# Designing a minibinder against Sigma-K factor

The target is Sigma-K factor from Eubacteriales.

Target sequence: MKYSDFDLVRGIKSGDKSALDLLIHRWYPRIYGYVFKLIGHEQDSYDVTQDVFVAMMQNIKNYFPWKKFDSWLFTIAHNKCMDFFRMQRRAGPPENVDINLPDSAPLLDESVVVSVTIKNALTKLSAPQREVILLYYFYQYTAKEIAQMTNTPLPTIKSRLGTAKKILARYLREDFQ

Starting binder sequence: MSRKSRFRRIYEKLSAEIKEAVEALKKLPPDFRDPAERIEYFSERFAKTGSEDDLIVLLIAMDLFLLYVREAERRRRR

Predicted starting complex, target first:
Amino acid sequence: MKYSDFDLVRGIKSGDKSALDLLIHRWYPRIYGYVFKLIGHEQDSYDVTQDVFVAMMQNIKNYFPWKKFDSWLFTIAHNKCMDFFRMQRRAGPPENVDINLPDSAPLLDESVVVSVTIKNALTKLSAPQREVILLYYFYQYTAKEIAQMTNTPLPTIKSRLGTAKKILARYLREDFQ
Amino acid sequence: MSRKSRFRRIYEKLSAEIKEAVEALKKLPPDFRDPAERIEYFSERFAKTGSEDDLIVLLIAMDLFLLYVREAERRRRR
């Protein structure tokens, strides 16, 4: 039997630690994937993702069910990524971040080619553009929801999405011709 | 050649990889199965529409697949 996010949050508020573990396990891949696509470095992304879940636990009693849990959690994740970028700029000149892409898994020989192709296209996007592409296409949020989640004007979100889409489409057509 | 024909050719090159990726993700712990369901969904949608938007989201899902496999392998190590 599958519990909703709402059911798990209620369990957490009543002290059910099994509900907390299940909620974290359910959401960890989504949050880590989102964070990694913005930050691009495995260890930093792991650390920021942990910060997201710590913040979730510290603020869960202030979560109210009229707000979708996924939107609420992604808002936290966005804010932690922005904190990371702010601190990185203060830490000095940018260094190349080690983006370690392992050799393809033996059972997926050609998946490395596809991953490299879209990954190369994604490097042409800014972090805010990568963010809106991921939230809009993969997680299926509307531009209005993304604007609310990121505290960004709706016209700005629409512009980022349009520009990001054109860049991705161009590189995908060139790479697959 | 039409735009749909070009995107269909891309999908044909990826179809075996998509099926293998989904099966590999389903063998992982339950917390990684949501990406497999999304890859399946977007693959089926692209097969119907041939649209550029559906191809973009499928390719993003495939890129995330490699990240999730790597993360799942890290967690299995003790």
């Amino acid at each position: 039997m599958k519990y909703s996010d709402f059911d798990l949050v209620r369990g957490i508020k009543s002290g059910d630690k099994s509900a907390l573990d299940l909620l974290i396990h359910r959401w960890y891949p989504r949050i880590y994937g989102y964070v990694f696509k913005l930050i691009g470095h495995e260890q930093d992304s792991y650390d920021v993702t942990q910060d997201v879940f710590v913040a979730m636990m510290q603020n869960i009693k202030n979560y109210f069910p009229w707000k979708k849990f996924d939107s609420w959690l992604f808002t936290i994740a966005h804010n932690k990524c922005m904190d990371f970028f702010r601190m990185q700029r203060r830490a000095g000149p940018p260094e190349n971040v080690d983006i370690n892409l392992p050799d393809s898994a033996p059972l997926l020989d050609e998946s490395v080619v596809v991953s490299v192709t879209i990954k190369n296209a994604l490097t042409k996007l800014s972090a805010p553009q990568r963010e809106v592409i991921l939230l809009y296409y993969f997680y299926q949020y509307t531009a209005k929801e993304i604007a609310q989640m990121t505290n960004t004007p709706l016209p700005t979100i629409k512009s980022r999405l349009g520009t990001a889409k054109k860049i991705l489409a161009r590189y995908l057509r060139e790479d697959f011709q | 050649m039409s735009r749909k024909s070009r995107f269909r050719r891309i999908y044909e090159k990826l179809s075996a990889e998509i099926k293998e990726a989904v099966e590999a993700l389903k063998k992982l712990p339950p917390d990684f199965r949501d990406p497999a369901e999304r890859i399946e969904y977007f693959s089926e949608r692209f097969a119907k529409t041939g649209s550029e938007d559906d191809l973009i989201v499928l390719l993003i899902a495939m890129d995330l697949f490699l990240l999730y496999v790597r993360e799942a392998e890290r967690r299995r190590r003790r």

All structures and binding effects here are predictions from computer-built interfaces, and none has been measured.

1. What happens when the starting binder takes the swaps F32I, D53N and L67A? Prediction: This design is expected to be a much weaker binder than its parent, the starting sequence, which is kept. In the parent, loop residue F32 rests on target P29. On helix 3, D53 hydrogen-bonds to target Y137 and forms a salt bridge with K165, while L67 covers target Y32, G33 and F36. The swaps remove a charge and shrink hydrophobic side chains. Any of these losses could matter, and the design has no reliable pose to tell them apart.

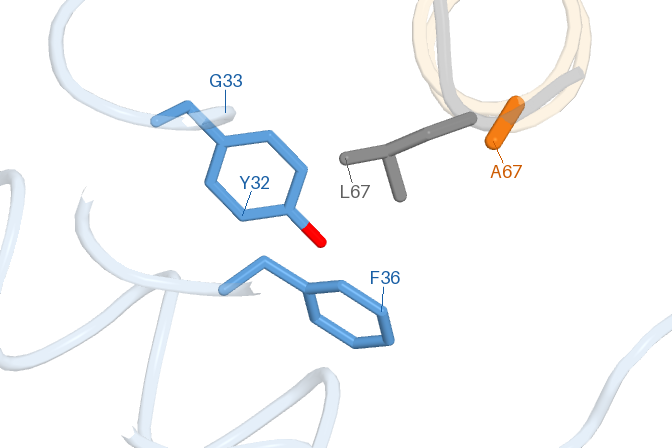
Binder swap L67A is overlaid on the parent's pose near target Y32, G33 and F36, with the old side chain gray, the new one orange and target residues blue. These views use one predicted model apiece and draw its polar contacts as dashes; the text follows the consensus of the predictions, so the two can differ.

2. How does the parent fare with D31Y in a loop and E52R on helix 3? Prediction: A weaker binder is expected, so the parent stays. Binder D31 only grazes target H25, whereas binder E52 forms a salt bridge with target R173. Arginine would turn that attraction into repulsion, a plausible cause, although the new pose is uncertain and D31Y may contribute.

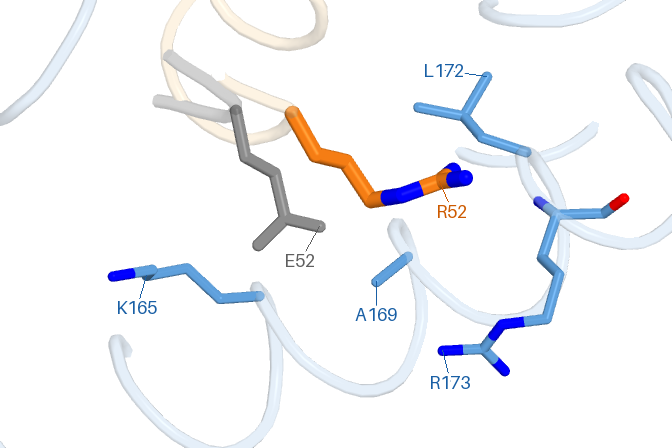
Binder swap E52R is shown with target K165, A169, L172 and R173.

3. What do D31N, L59A and A61R do together? Prediction: The design is expected to bind more weakly and is set aside. On the parent's helix 3, L59 lies against target I118 and L172, and A61 against target F138. Alanine would leave the first hydrophobic patch poorly filled, and arginine brings bulk and charge to the second. With no dependable pose, neither effect can be separated from the change at the binder's peripheral D31.

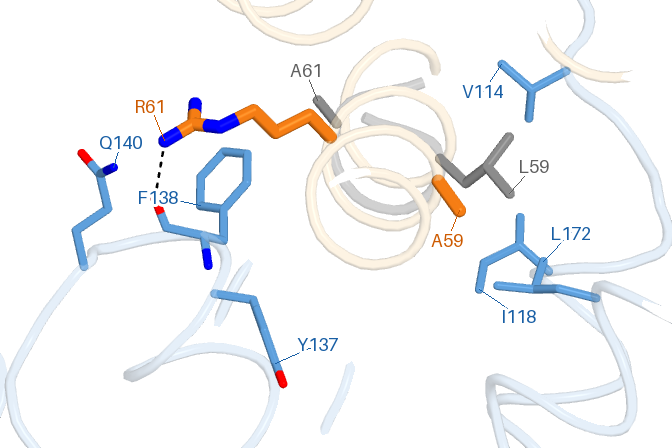
Binder swaps L59A and A61R are shown with target V114, I118, Y137, F138, Q140 and L172.

4. What if those helix 3 positions take L59M and A61S? Prediction: Expected binding is about the same, and the parent is retained. Binder M59 still meets target I118 and L172, and binder S61 still meets target F138. Methionine probably substitutes for leucine because it is hydrophobic and similar in size, while serine adds little bulk to alanine.

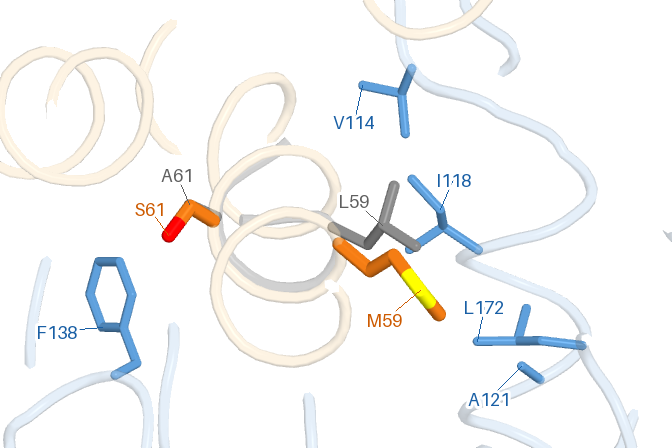
Binder swaps L59M and A61S are shown with target V114, I118, A121, F138 and L172.

5. What follows from A21L on helix 1 and E71V on helix 3? Prediction: This design is expected to be a stronger binder and becomes the parent. Binder E71 lay against target Y28 and Y32; valine keeps those neighbors and adds P29. A nonpolar side chain plausibly suits these rings better than a carboxylate. Binder position 21 only brushes the target, at L108 before and L107 now, but its share is not isolated. The gain comes despite a lost salt bridge between binder D34 and target R30.

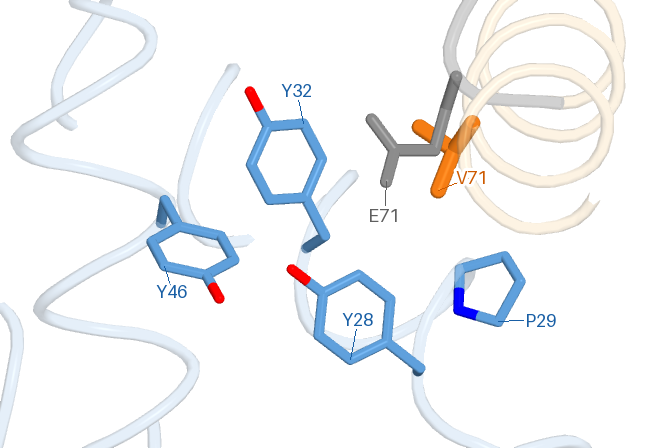
Binder swap E71V is shown with target Y28, P29, Y32 and Y46.

6. How does this parent respond to L14Q, E20I and L59E? Prediction: It is expected to become a far weaker binder, and the swaps are dropped. In the parent, helix 1 places L14 against target V114 and E20 just within reach of target L107 and L108. Binder L59 nestles among target V114, I118, L172 and F176. No trustworthy pose emerges, but putting glutamine and especially charged glutamate against this hydrophobic surface is likely to be costly.

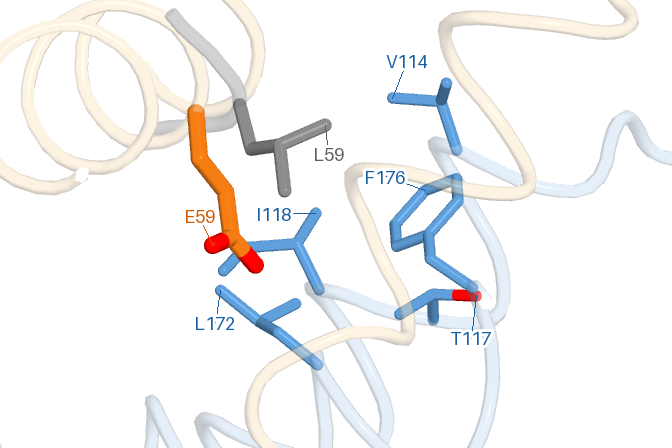
Binder swap L59E is overlaid on the parent's pose near target V114, T117, I118, L172 and F176.

7. What is the effect of E52H, D53Y and L59S, all on helix 3? Prediction: Much weaker binding is expected, leaving the parent in place. Binder E52 and D53 pair with target R173 and K165 respectively, and neither replacement is negatively charged. Serine is also small and polar for the hydrophobic site of binder L59. The design cannot be placed with confidence, so these explanations remain inferences.

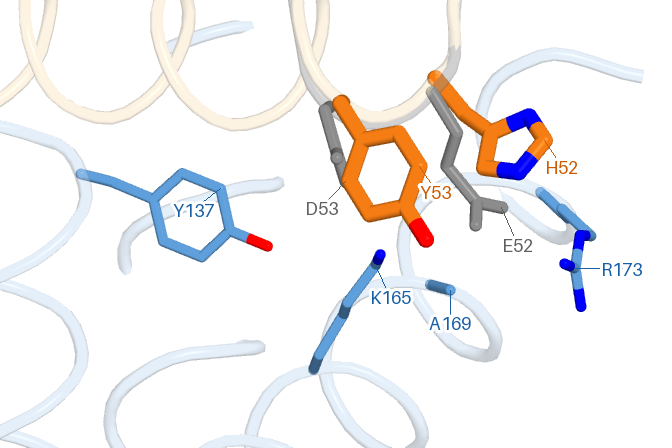
Binder swaps D53Y and E52H are overlaid on the parent's pose near target Y137, K165, A169 and R173.

8. Where do L64Q and R75K, on helix 3, leave the design? Prediction: It is expected to bind about as well as the parent, which stays. Binder L64 touched target K37, L134 and F138. Glutamine gives up L134, keeps F138, reaches G33 and hydrogen-bonds to K37, perhaps an even trade. Binder K75 lies against target Y28 as arginine did, with the same charge.

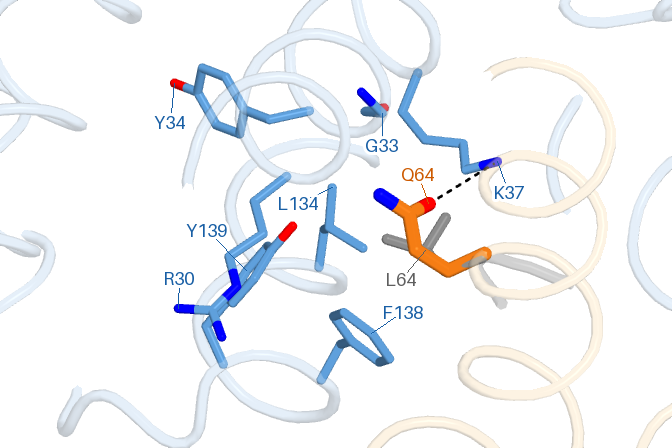
Binder swap L64Q is shown with target R30, G33, Y34, K37, L134, F138 and Y139.

9. What comes of V57T and A61L in the same helix? Prediction: No real change in binding is expected, and neither swap is kept. Binder V57 sat against target Y137, which the more polar threonine only skims. Binder L61 meets target F138 as alanine did, so there appears to be room for a moderately larger side chain.

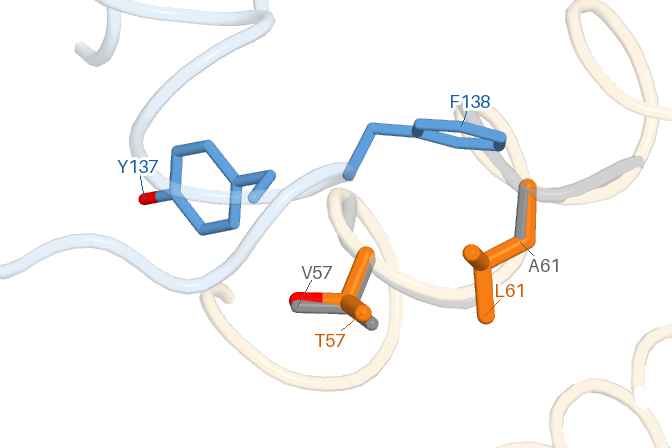
Binder swaps A61L and V57T are shown with target Y137 and F138.

10. How do E17R on helix 1 and Y68E on helix 3 compare with the parent? Prediction: The design is expected to be a comparable binder, so the parent remains. Binder E17 hydrogen-bonded to the backbone of target V113 and V114, whereas arginine finds no lasting partner. Binder E68 keeps tyrosine's contacts with target P29, R30 and F138 and adds a hydrogen bond to Y139. The effects may cancel, or both may be small.

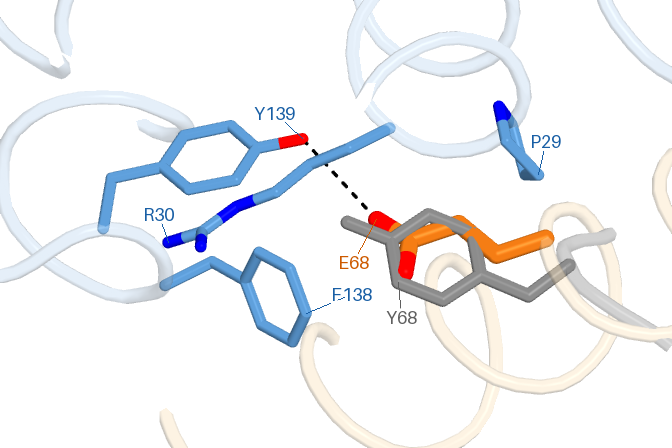
Binder swap Y68E is shown with target P29, R30, F138 and Y139.

11. What does pairing E20R on helix 1 with A61T on helix 3 do? Prediction: A stronger binder is expected, and both swaps pass into the new parent. Binder position 20 shifts its faint contact from target L107 and L108 to S111 and V112, while binder T61 stays against target F138. Elsewhere, binder K13 gains a hydrogen bond to the backbone of target F176, but binder L14 and L59 lose target V114. These contacts do not clearly explain the improvement.

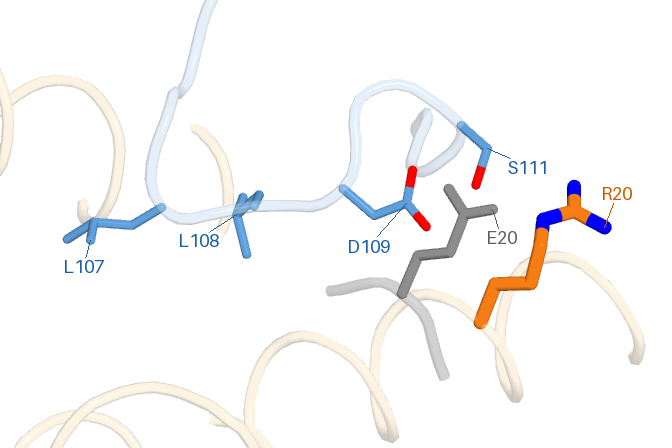
Binder swap E20R is shown with target L107, L108, D109 and S111.

12. What about I10L on helix 1 with Y68V on helix 3? Prediction: Expected binding holds roughly level, and the parent is unchanged. Binder L10 takes over isoleucine's hydrophobic contact with target F176. Binder V68 reaches target P29 and R30 as tyrosine did, suggesting that this position does not need an aromatic ring.

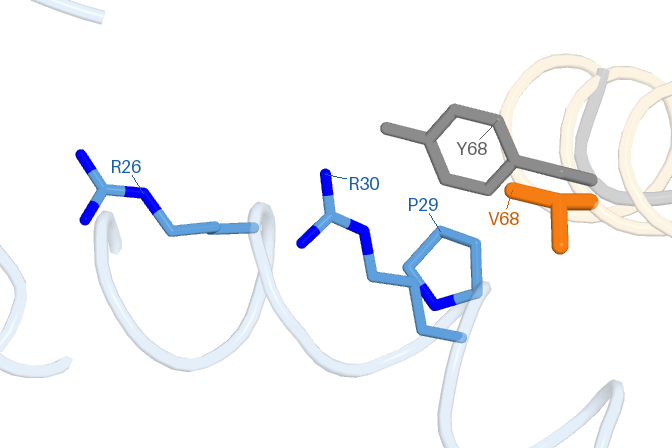
Binder swap Y68V is shown with target R26, P29 and R30.

13. How does helix 3 take L64G, L66I and R75M? Prediction: The design is expected to be a stronger binder, and it replaces the parent. Binder R75 touched target Y28; methionine also reaches H25 and P29, and its uncharged, flexible chain may fit these rings better. Binder position 66 moves from target V114 to L108. Glycine at binder position 64 gives up target K37 and L134 and hardly reaches F138, so leucine's bulk appears dispensable. No swap can be credited alone.

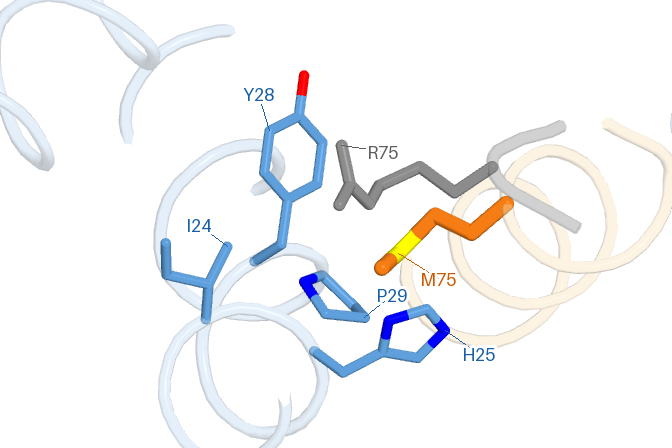
Binder swap R75M is shown with target I24, H25, Y28 and P29.

14. What results from F7Y, D53E and I60T? Prediction: The design is expected to match the parent, which is kept. Position 7 on the binder's helix 1 has no persistent target contact either way. On helix 3, E53 preserves the salt bridge to target K165 and adds a hydrogen bond to Y137. Binder T60 retains target Y137 but loses isoleucine's reach to I118 and I133, possibly offsetting that addition.

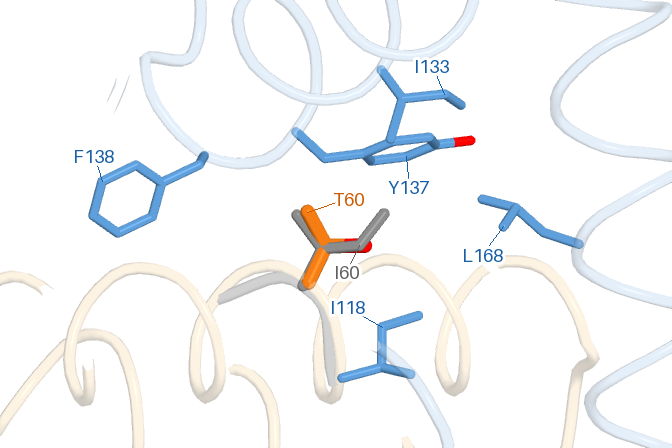
Binder swap I60T is shown with target I118, I133, Y137, F138 and L168.

15. What if I10L accompanies E52D and D53E? Prediction: A binder of similar strength is expected, so nothing is carried forward. Binder L10 still meets target F176. Binder D52 and E53 keep the salt bridges to target R173 and K165, and E53 hydrogen-bonds to target Y137. At these acidic positions, charge seems to matter more than side-chain length.

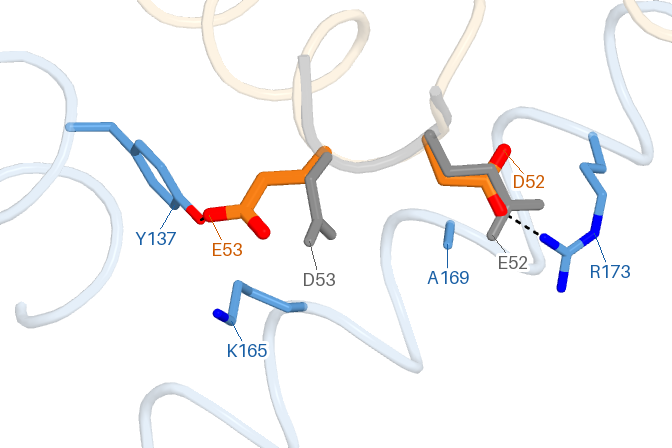
Binder swaps E52D and D53E are shown with target Y137, K165, A169 and R173.

16. How do E52D and Y68V behave as a pair? Prediction: Binding is expected to be essentially unchanged, and the parent stands. The shorter acid at binder position 52 still pairs with target R173. Binder V68 keeps target P29 and R30 and picks up F138 with no evident benefit, consistent with a tolerant position.

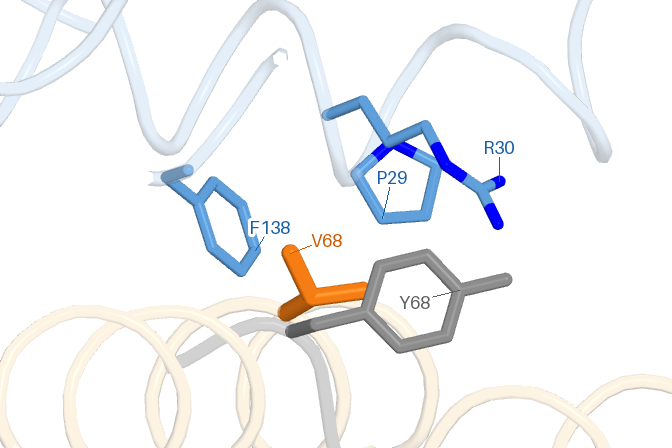
Binder swap Y68V is shown with target P29, R30 and F138.

17. What do L67M and V71I bring to helix 3? Prediction: Neither a stronger nor a weaker binder is expected, and the parent carries on. Binder M67 keeps leucine's contacts with target F36, K37 and L101 but loses G33. Binder I71 covers target Y28, P29 and Y32 as valine did. Both sites seem to accept a similar hydrophobic side chain.

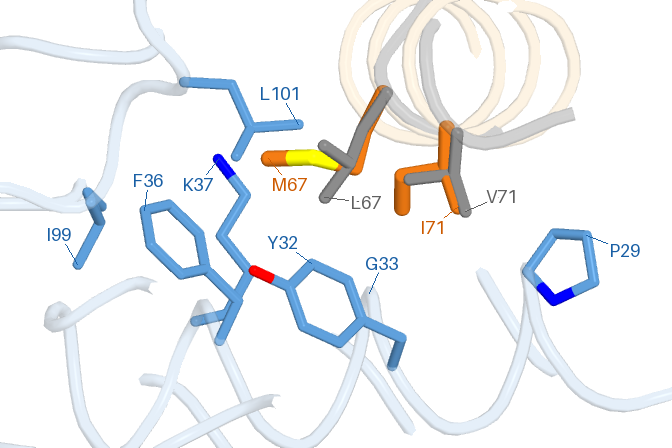
Binder swaps L67M and V71I are shown with target P29, Y32, G33, F36, K37, I99 and L101.

18. What is the combined effect of I10M, R38D and T61W? Prediction: This design is expected to be a weaker binder and is not adopted. Binder M10 keeps target F176. On helix 2, R38 hydrogen-bonded to the backbone of target Y137 and F138 and touched Q140, but aspartate makes no stable contact. Binder W61 moves into that area, bonding to the target Y137 backbone and meeting F138 and Q140. It may fail to make up for the arginine, or its bulk may itself be a burden.

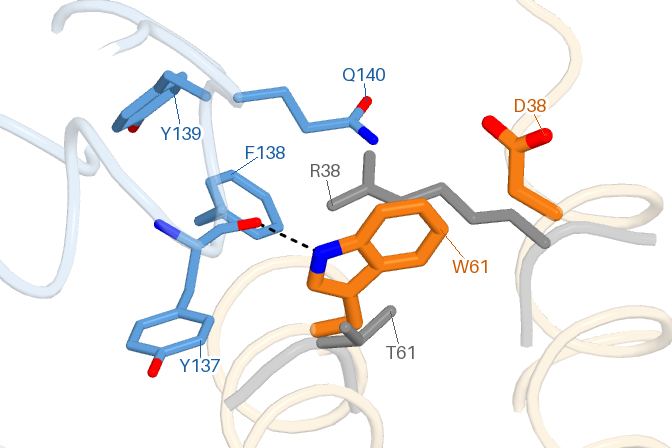
Binder swaps T61W and R38D are shown with target Y137, F138, Y139 and Q140.

The best design overall is design 13, which carries E20R, A21L, A61T, L64G, L66I, E71V and R75M. It is expected to be a far stronger binder than the starting sequence, and its interface is modelled with confidence.

Final binder sequence: MSRKSRFRRIYEKLSAEIKRLVEALKKLPPDFRDPAERIEYFSERFAKTGSEDDLIVLLITMDGFILYVRVAERMRRR

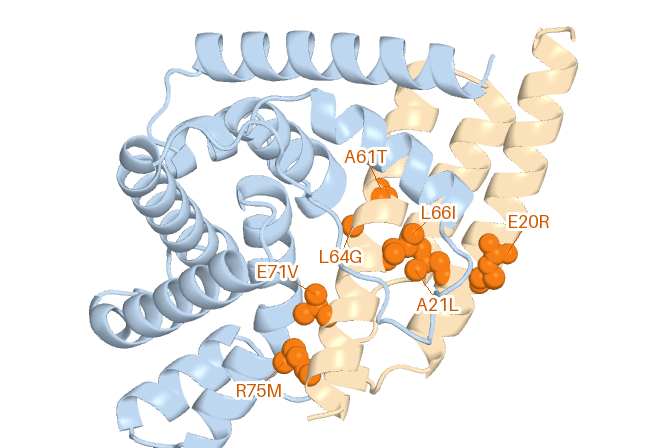
The final complex is shown with the target pale blue, the binder pale orange and side chains that differ from the start as orange spheres.

The predictions favor a binder whose helix 3 carries most of the interface, though the swaps came in groups and individual preferences are inferred. That helix does best with leucine or methionine at 59 against target I118 and L172, and at 67 against target F36, K37 and L101. Nonpolar side chains suit the target's ring-rich patch around Y28 and P29: valine or isoleucine at binder position 71 and methionine at 75. Either acid serves at binder positions 52 and 53, facing target R173 and K165.

From the other helices, the predictions favor keeping binder R38 by the backbone of target Y137 and F138, and hydrophobic residues at binder positions 10 and 14 against target F176 and V114. Binder positions 64 and 68 are permissive, and 61 accepts small to medium uncharged side chains. The changes to avoid are those seen in designs predicted to bind more weakly, chiefly small or polar residues at binder position 59, alanine at 67, loss of the negative charge at 52 or 53, aspartate at 38, and arginine or tryptophan at 61.